User: How can a nanobody grip a site where long, positively charged side chains lie beside exposed aromatic and aliphatic ones? The target is an HTH arsR-type domain-containing protein.

Target sequence: MDNKEIFNVFFREKPAMMLVELKNTKSEVYASSLAKTVDCTYSHVVKILQEMEKSGLVNFEKQGRLKLLTLTKTGSEIADHIDGIRMKL

Starting nanobody: QVQLQESGGGLVQPGGSLRLSCAASGSSVIAEDMGWYRQAPGKQREQVATIDVFGDTKYADSVKGRFTISRDNAKNTVYLQMNSLKPEDTAVYYCNALWHDDDNKVKESWGQGTQVTVSS

Co-folded model of the target and the binder:
Amino acid sequence: MDNKEIFNVFFREKPAMMLVELKNTKSEVYASSLAKTVDCTYSHVVKILQEMEKSGLVNFEKQGRLKLLTLTKTGSEIADHIDGIRMKL
Amino acid sequence: QVQLQESGGGLVQPGGSLRLSCAASGSSVIAEDMGWYRQAPGKQREQVATIDVFGDTKYADSVKGRFTISRDNAKNTVYLQMNSLKPEDTAVYYCNALWHDDDNKVKESWGQGTQVTVSS
Repeated sequence: MDNKEIFNVFFREKPAMMLVELKNTKSEVYASSLAKTVDCTYSHVVKILQEMEKSGLVNFEKQGRLKLLTLTKTGSEIADHIDGIRMKL
Repeated sequence: QVQLQESGGGLVQPGGSLRLSCAASGSSVIAEDMGWYRQAPGKQREQVATIDVFGDTKYADSVKGRFTISRDNAKNTVYLQMNSLKPEDTAVYYCNALWHDDDNKVKESWGQGTQVTVSS
């Protein structure tokens, strides 16, 4: 397999865009705002975020009735790598 | 702007059941958190149950084990299944939603309310 095929097998566009957006935004991020920014259905965004939280890439910080999304150290490092790859394409 | 429409209220005998529904509508809006509040005559409005987009719930102690909140994110709709109803559950039930506007500011919307009456 070439490197581009391997990348496409292991990296999905919407999860990658979500990590990059979480890294690069300066404002507080919630599931609704992220879904709008990456043009993804709410149901898909929620499922992806739950996978990321379980994998240690994103934290859900409870703020009353809201959950703020933040990157873990690992999630931030992966987002930096994705952004670096994206910029070279 | 989120607009909320409740349905499913009514008159029921003690021990009976009702299911409330609340649909949220508005351009490009999905509520971060939705829930049900109630206000009985002469009392302050109180939280009954809430549920967020991830499915995490919170219930008032007085309804735990009898009421179940659920939501359908695709329909932006929240439901309250009310079982084992008691006269003290009589109230106007209001749907509530927290959502974010285009400037990422938190907004709150209320429904007009639906009457639930538990009486012989």

Reply: It has to cover nonpolar surface while compensating any charged groups it takes out of water. All structures and outcomes here are computed predictions about the interface, not measurements. Numbering runs sequentially along each chain, without an antibody scheme. Each step alters the parent sequence, the best nanobody so far.

User: In the binder's CDR2, D56 forms a salt bridge with target K67. What does D56G do?

Reply: The predicted effect is negative. Glycine has no lasting contact, and binder N104 loses its hydrogen bond to target E28, although the binder's A31 backbone gains one to target Y42. Removing a charge partner from the lysine is the likely cost.

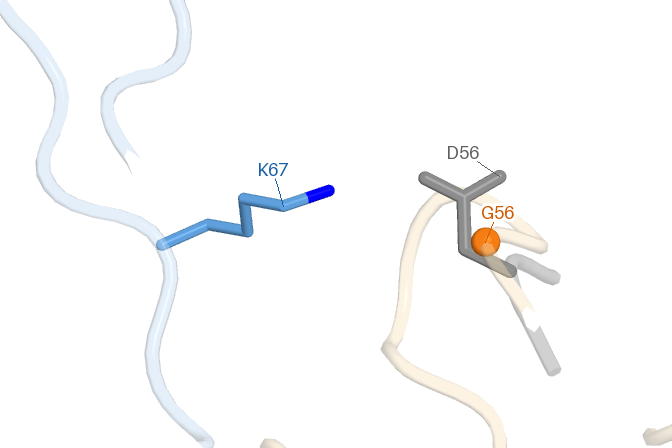
D56G beside target K67, with the old side chain gray, the new one orange and the target blue. Here and below, any dashes link polar atoms that lie close in one sampled model; the text follows the consensus of the predictions, so the two can differ.

User: N96 in CDR3 hydrogen-bonds to target R65. What about N96D?

Reply: The modelled interaction gets stronger, and D96 enters the parent sequence. The hydrogen bond becomes a salt bridge, probably helping because aspartate complements the arginine's charge with almost no change in shape.

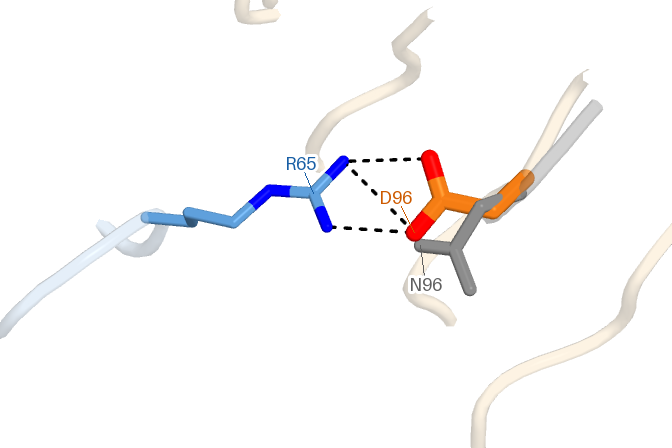
N96D beside target R65.

User: Nearby, L98 rests against target R65 and L66. How does L98M fare?

Reply: It weakens the modelled interaction. Methionine keeps the arginine contact but loses target L66, suggesting that branched leucine fits this spot better than a flexible, unbranched chain.

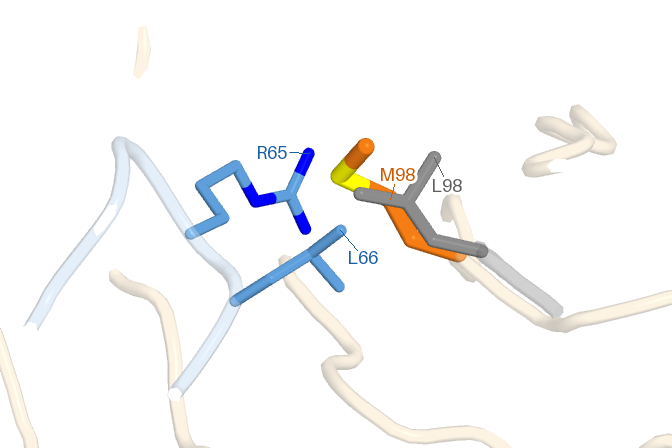
L98M with target R65 and L66.

User: I30 in CDR1 touches target S32 and Y42. What follows from I30D?

Reply: The predicted effect is positive, so D30 is carried forward. It still lies against target Y42, while binder E32 loses packing against target S32 and binder D102 loses its salt bridge to target K36. These contacts do not explain the gain.

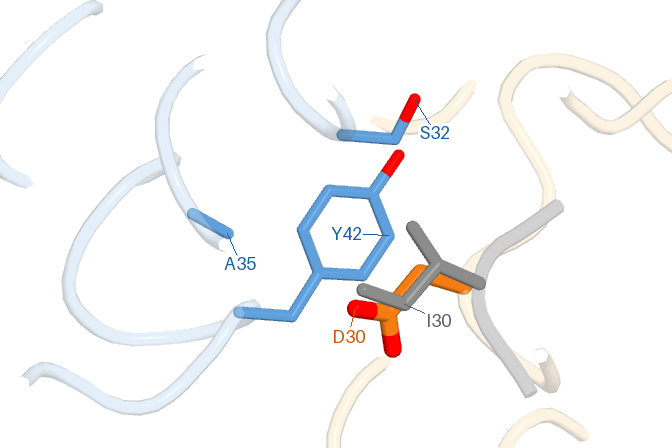
I30D with target S32, A35 and Y42.

User: Suppose E32D, D56N and D101A come together. E32 hydrogen-bonds to target S32 and touches L66, D56 pairs with target K67, and D101 grazes target K36.

Reply: The modelled interaction gets much weaker. D32 keeps glutamate's contacts and A101 stays peripheral, but N56 hardly reaches target K67, and binder D52 stops packing against that lysine. The lost salt bridge may contribute, though no substitution is isolated.

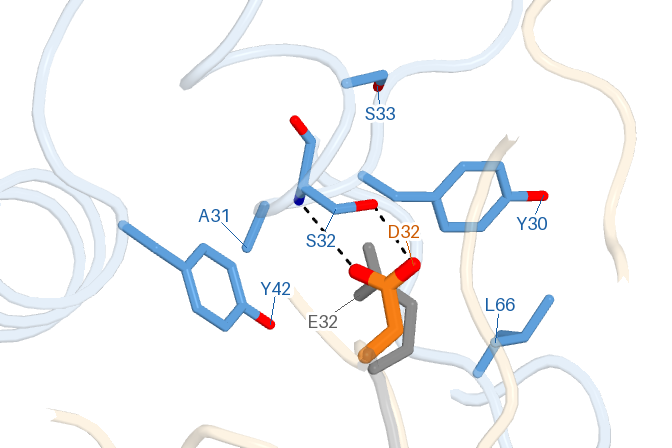
E32D with target Y30, S32 and L66.

User: And E32A, T50A and L98I? E32 meets target S32 and L66, T50 in CDR2 brushes target R65, and L98 covers target R65 and L66.

Reply: The predicted effect is strongly negative, and no reliable binding arrangement emerges. Alanine cannot make glutamate's side-chain hydrogen bonds, which is one possible cause among the three changes.

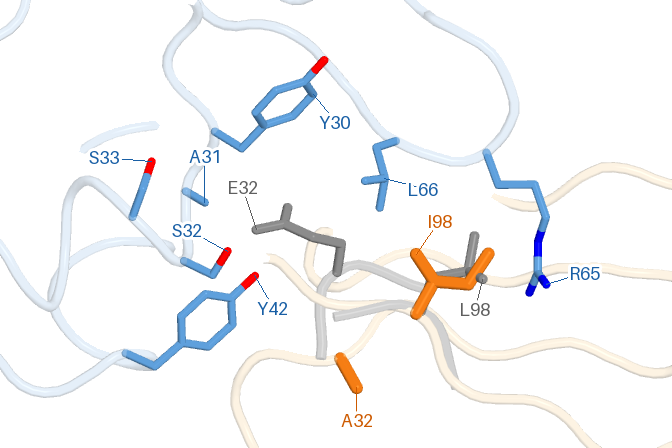
E32A and L98I with target S32, R65 and L66.

User: F54 in CDR2 sits among target V46, L49, Q50, F60, K67 and L69, its backbone hydrogen-bonded to Q50. What happens with F54I?

Reply: This step makes the modelled interaction far weaker. Isoleucine retains the backbone bond but packs only against target F60. It is hydrophobic, yet apparently lacks the ring's reach across this pocket between helix and strands.

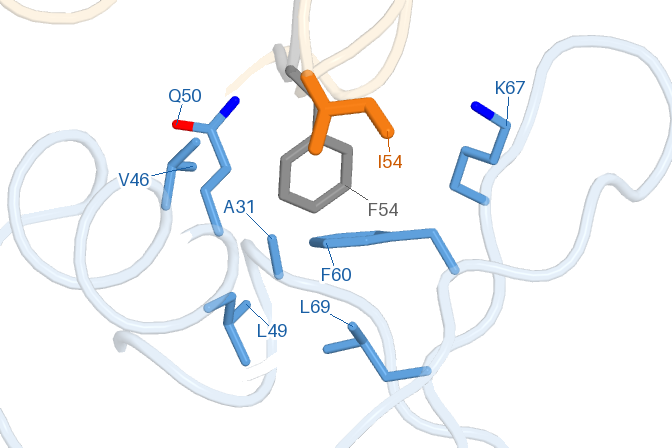
F54I among target V46, L49, Q50 and F60.

User: What if F54I, in that pocket, comes with A31M and V106F? Binder A31 bonds through its backbone to target Y42, and V106 in CDR3 touches target L66.

Reply: The predicted effect is again strongly negative. M31 keeps the backbone bond and F106 adds target Y30, but I54 touches only target F60. Binder H100 also leaves target L66, and binder K58 approaches the like-charged target K62. The underfilled pocket is probably a major cost, given F54I alone.

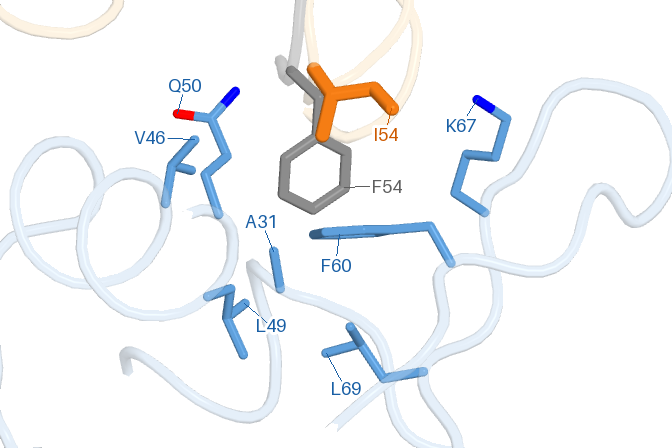
F54I with target V46, F60 and K67.

User: D96 has its salt bridge to target R65. What does D96S change?

Reply: The modelled interaction weakens. Serine offers a neutral hydrogen bond, and the binder's framework Y37 loses its own bond to the arginine. This supports the idea that charge helps at position 96.

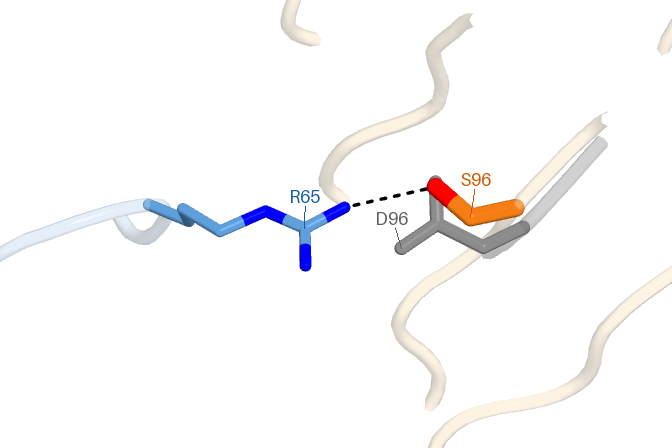
D96S beside target R65.

User: Now combine D96S with A31I and H100I. D96 pairs with target R65, and the binder's A31 backbone bonds to target Y42. H100 touches target Y30 and L66 and hydrogen-bonds to target S32 and K36.

Reply: Together they have a positive predicted effect, and all three join the parent sequence. I31 keeps the backbone bond, S96 hydrogen-bonds to target R65, and I100 contacts only target Y30. Binder Y37 now leans on the arginine, and D102 regains its salt bridge to target K36. Since D96S alone is unfavorable, one or both isoleucines presumably outweigh it.

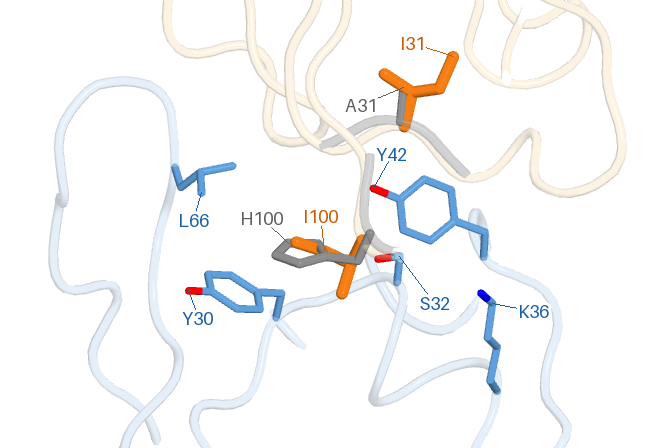
H100I and A31I with target Y30, K36 and Y42.

User: How about F54M, D56F and N104S? F54 fills the pocket, D56 pairs with target K67, and N104 bonds to the backbone of target E28.

Reply: The modelled interaction is much weaker, and the nanobody cannot be placed with confidence. Losing both the pocket ring and a neighboring acid is a plausible cause, but there are no dependable contacts to check.

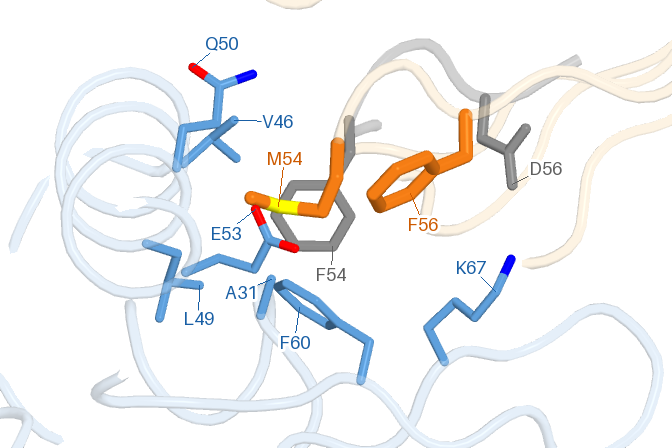
F54M and D56F with target V46, F60 and K67.

User: Consider E32Q, D33N and D102S. E32 bonds to the side chain and backbone of target S32, while D33 and D102 form salt bridges with target R65 and K36, respectively.

Reply: A large negative effect is predicted. Q32 loses the bond to the serine's backbone, N33 holds the arginine through hydrogen bonds and packing, and S102 has no stable partner. Binder D30 shifts from target Y42 to S32, and F54 loses its bond to target Q50. Removing three acids likely suits this basic surface poorly.

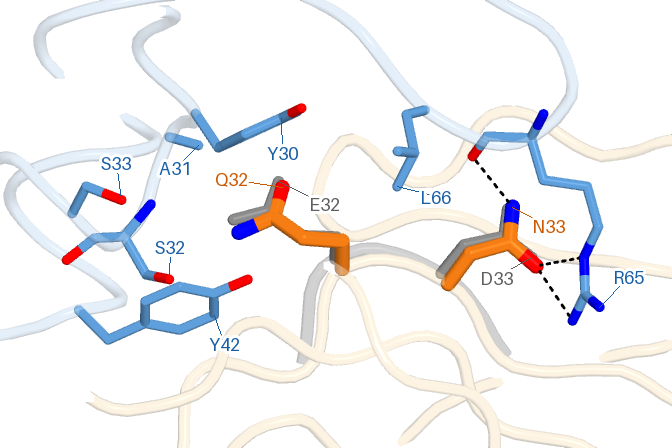
E32Q and D33N with target Y30, S32 and R65.

User: D52 in CDR2 also forms a salt bridge with target K67. What does D52N do?

Reply: It greatly weakens the modelled interaction, leaving no trustworthy pose. Asparagine is nearly the same size as aspartate, so the charged carboxylate seems to be what matters.

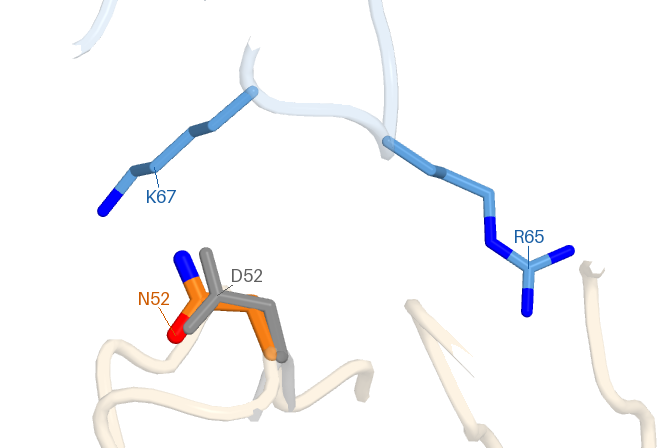
D52N laid onto the parent's pose, with target R65 and K67.

User: L98 lies against target R65 and L66. How does L98E compare?

Reply: Its predicted effect is strongly negative. Glutamate forms a salt bridge with the arginine but gives up target L66, and binder T50 loses its arginine contact. With other acids already around target R65, leucine's nonpolar fit is probably worth more than another charge.

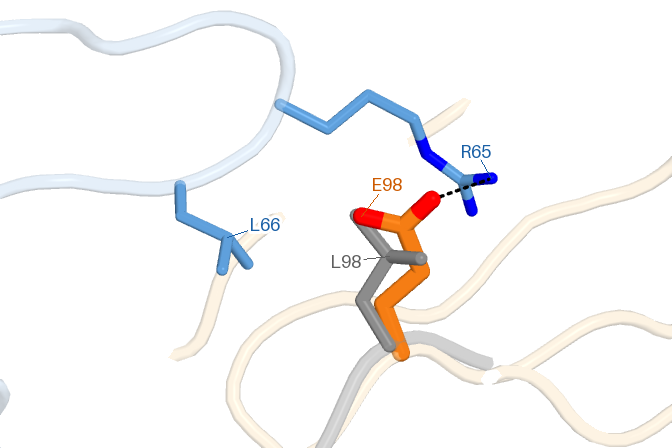
L98E with target R65 and L66.

User: And F54V, where the ring spans target V46, L49, Q50, F60 and K67?

Reply: The modelled interaction becomes far weaker. Valine reaches only target F60. Binder V53 picks up target K67 and E32 picks up target Y30, but these apparently cannot replace a filled pocket.

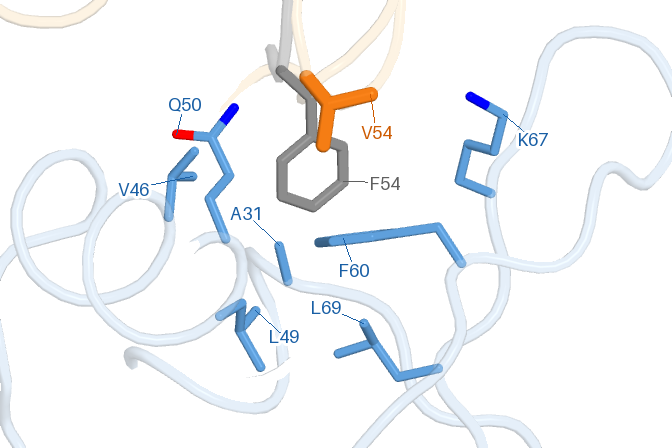
F54V among target V46, L49, F60 and K67.

User: What about M34I, D52E and F54R? M34 in CDR1 skims target R65, D52 pairs with target K67, and F54 occupies the pocket.

Reply: The predicted effect is very negative, with no well-defined complex. Arginine would bring positive charge into a largely nonpolar pocket beside a lysine, though its share of the loss cannot be separated.

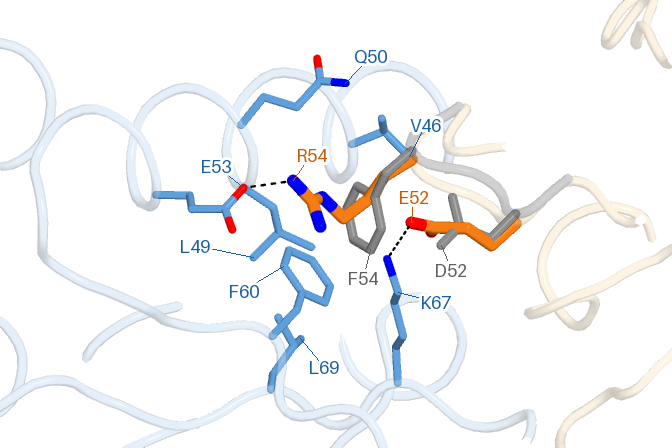
F54R and D52E with target L49, F60 and K67.

User: Take I31M, D33E and D56G. The I31 backbone bonds to target Y42, while D33 pairs with target R65 and D56 with target K67.

Reply: The modelled interaction gets weaker. M31 and E33 preserve those contacts, but G56 loses the lysine, and binder Y37, T50 and S96 each lose a contact with target R65. D56G is unfavorable alone, and the longer glutamate may also disturb the arginine's surroundings.

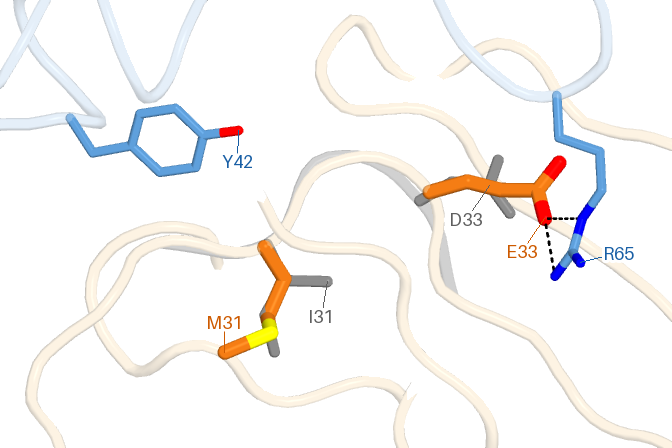
D33E and I31M with target Y42 and R65.

User: How do F54I, L98A and D102N fare together? F54 sits in the pocket, L98 rests on target R65 and L66, and D102 pairs with target K36.

Reply: They leave the modelled interaction far weaker. I54 keeps its backbone bond but packs only against target F60, A98 loses target L66, and N102 trades the salt bridge for a hydrogen bond. Binder Y37 and T50 also leave target R65. F54I alone could account for much of the loss.

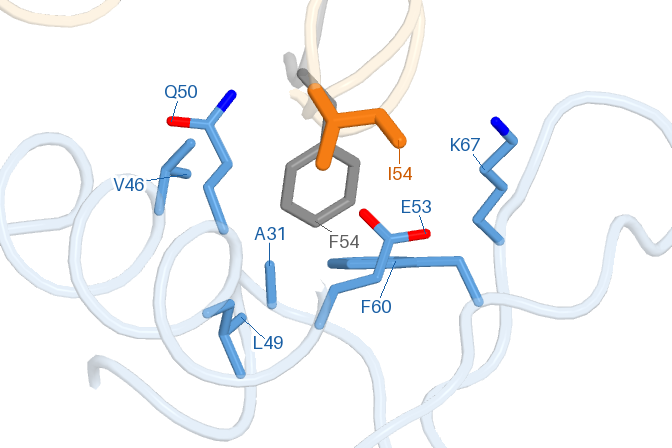
F54I with target V46, L49, Q50 and F60.

User: What comes of D33N, S96N and I100F? D33 and S96 meet target R65 by salt bridge and hydrogen bond, and I100 touches target Y30.

Reply: The net predicted effect is negative. Both asparagines hydrogen-bond to the arginine, and F100 adds target L66, but binder V106 loses that leucine and N104 loses target E28. The missing charge or the bulkier ring could be responsible.

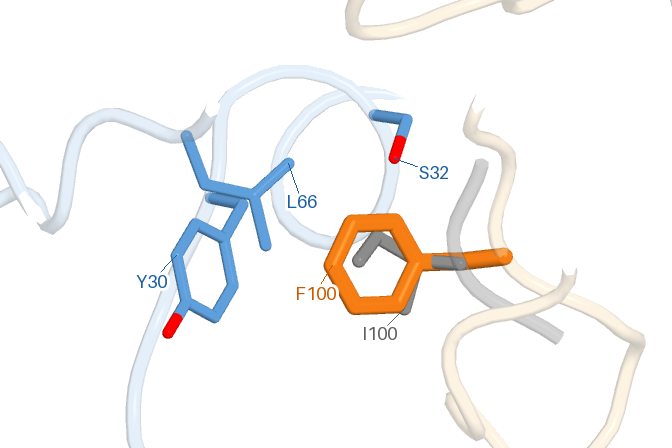
I100F with target Y30, S32 and L66.

User: Which design comes out best overall?

Reply: It is the parent sequence carrying I30D, A31I, N96S and H100I relative to the start. Its modelled interaction is far stronger than the starting nanobody's, and its interface is predicted with confidence.

Final nanobody: QVQLQESGGGLVQPGGSLRLSCAASGSSVDIEDMGWYRQAPGKQREQVATIDVFGDTKYADSVKGRFTISRDNAKNTVYLQMNSLKPEDTAVYYCSALWIDDDNKVKESWGQGTQVTVSS

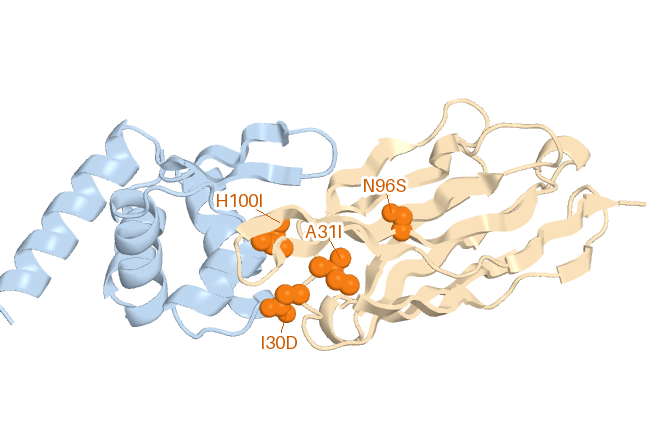
The final complex, with the target pale blue, the binder pale orange and the side chains that differ from the start as orange spheres.

User: So what does this target want from a binder?

Reply: The predictions favor phenylalanine at binder position 54, filling the pocket around target V46, L49 and F60, flanked by aspartates at 52 and 56 that pair with target K67. They also favor leucine at 98, spanning target R65 and L66. Single substitutions support each of these. At binder positions 30 and 96, aspartate helps on its own, although the best design has serine at 96 alongside isoleucines at 31 and 100.

Combined substitutions suggest, less certainly, keeping binder E32 for hydrogen bonds to target S32, D33 opposite target R65, and D102 opposite target K36. The predictions argue against replacing the pocket ring with a smaller aliphatic group, neutralizing the acids beside target K67, or trading the packing of binder L98 for another salt bridge.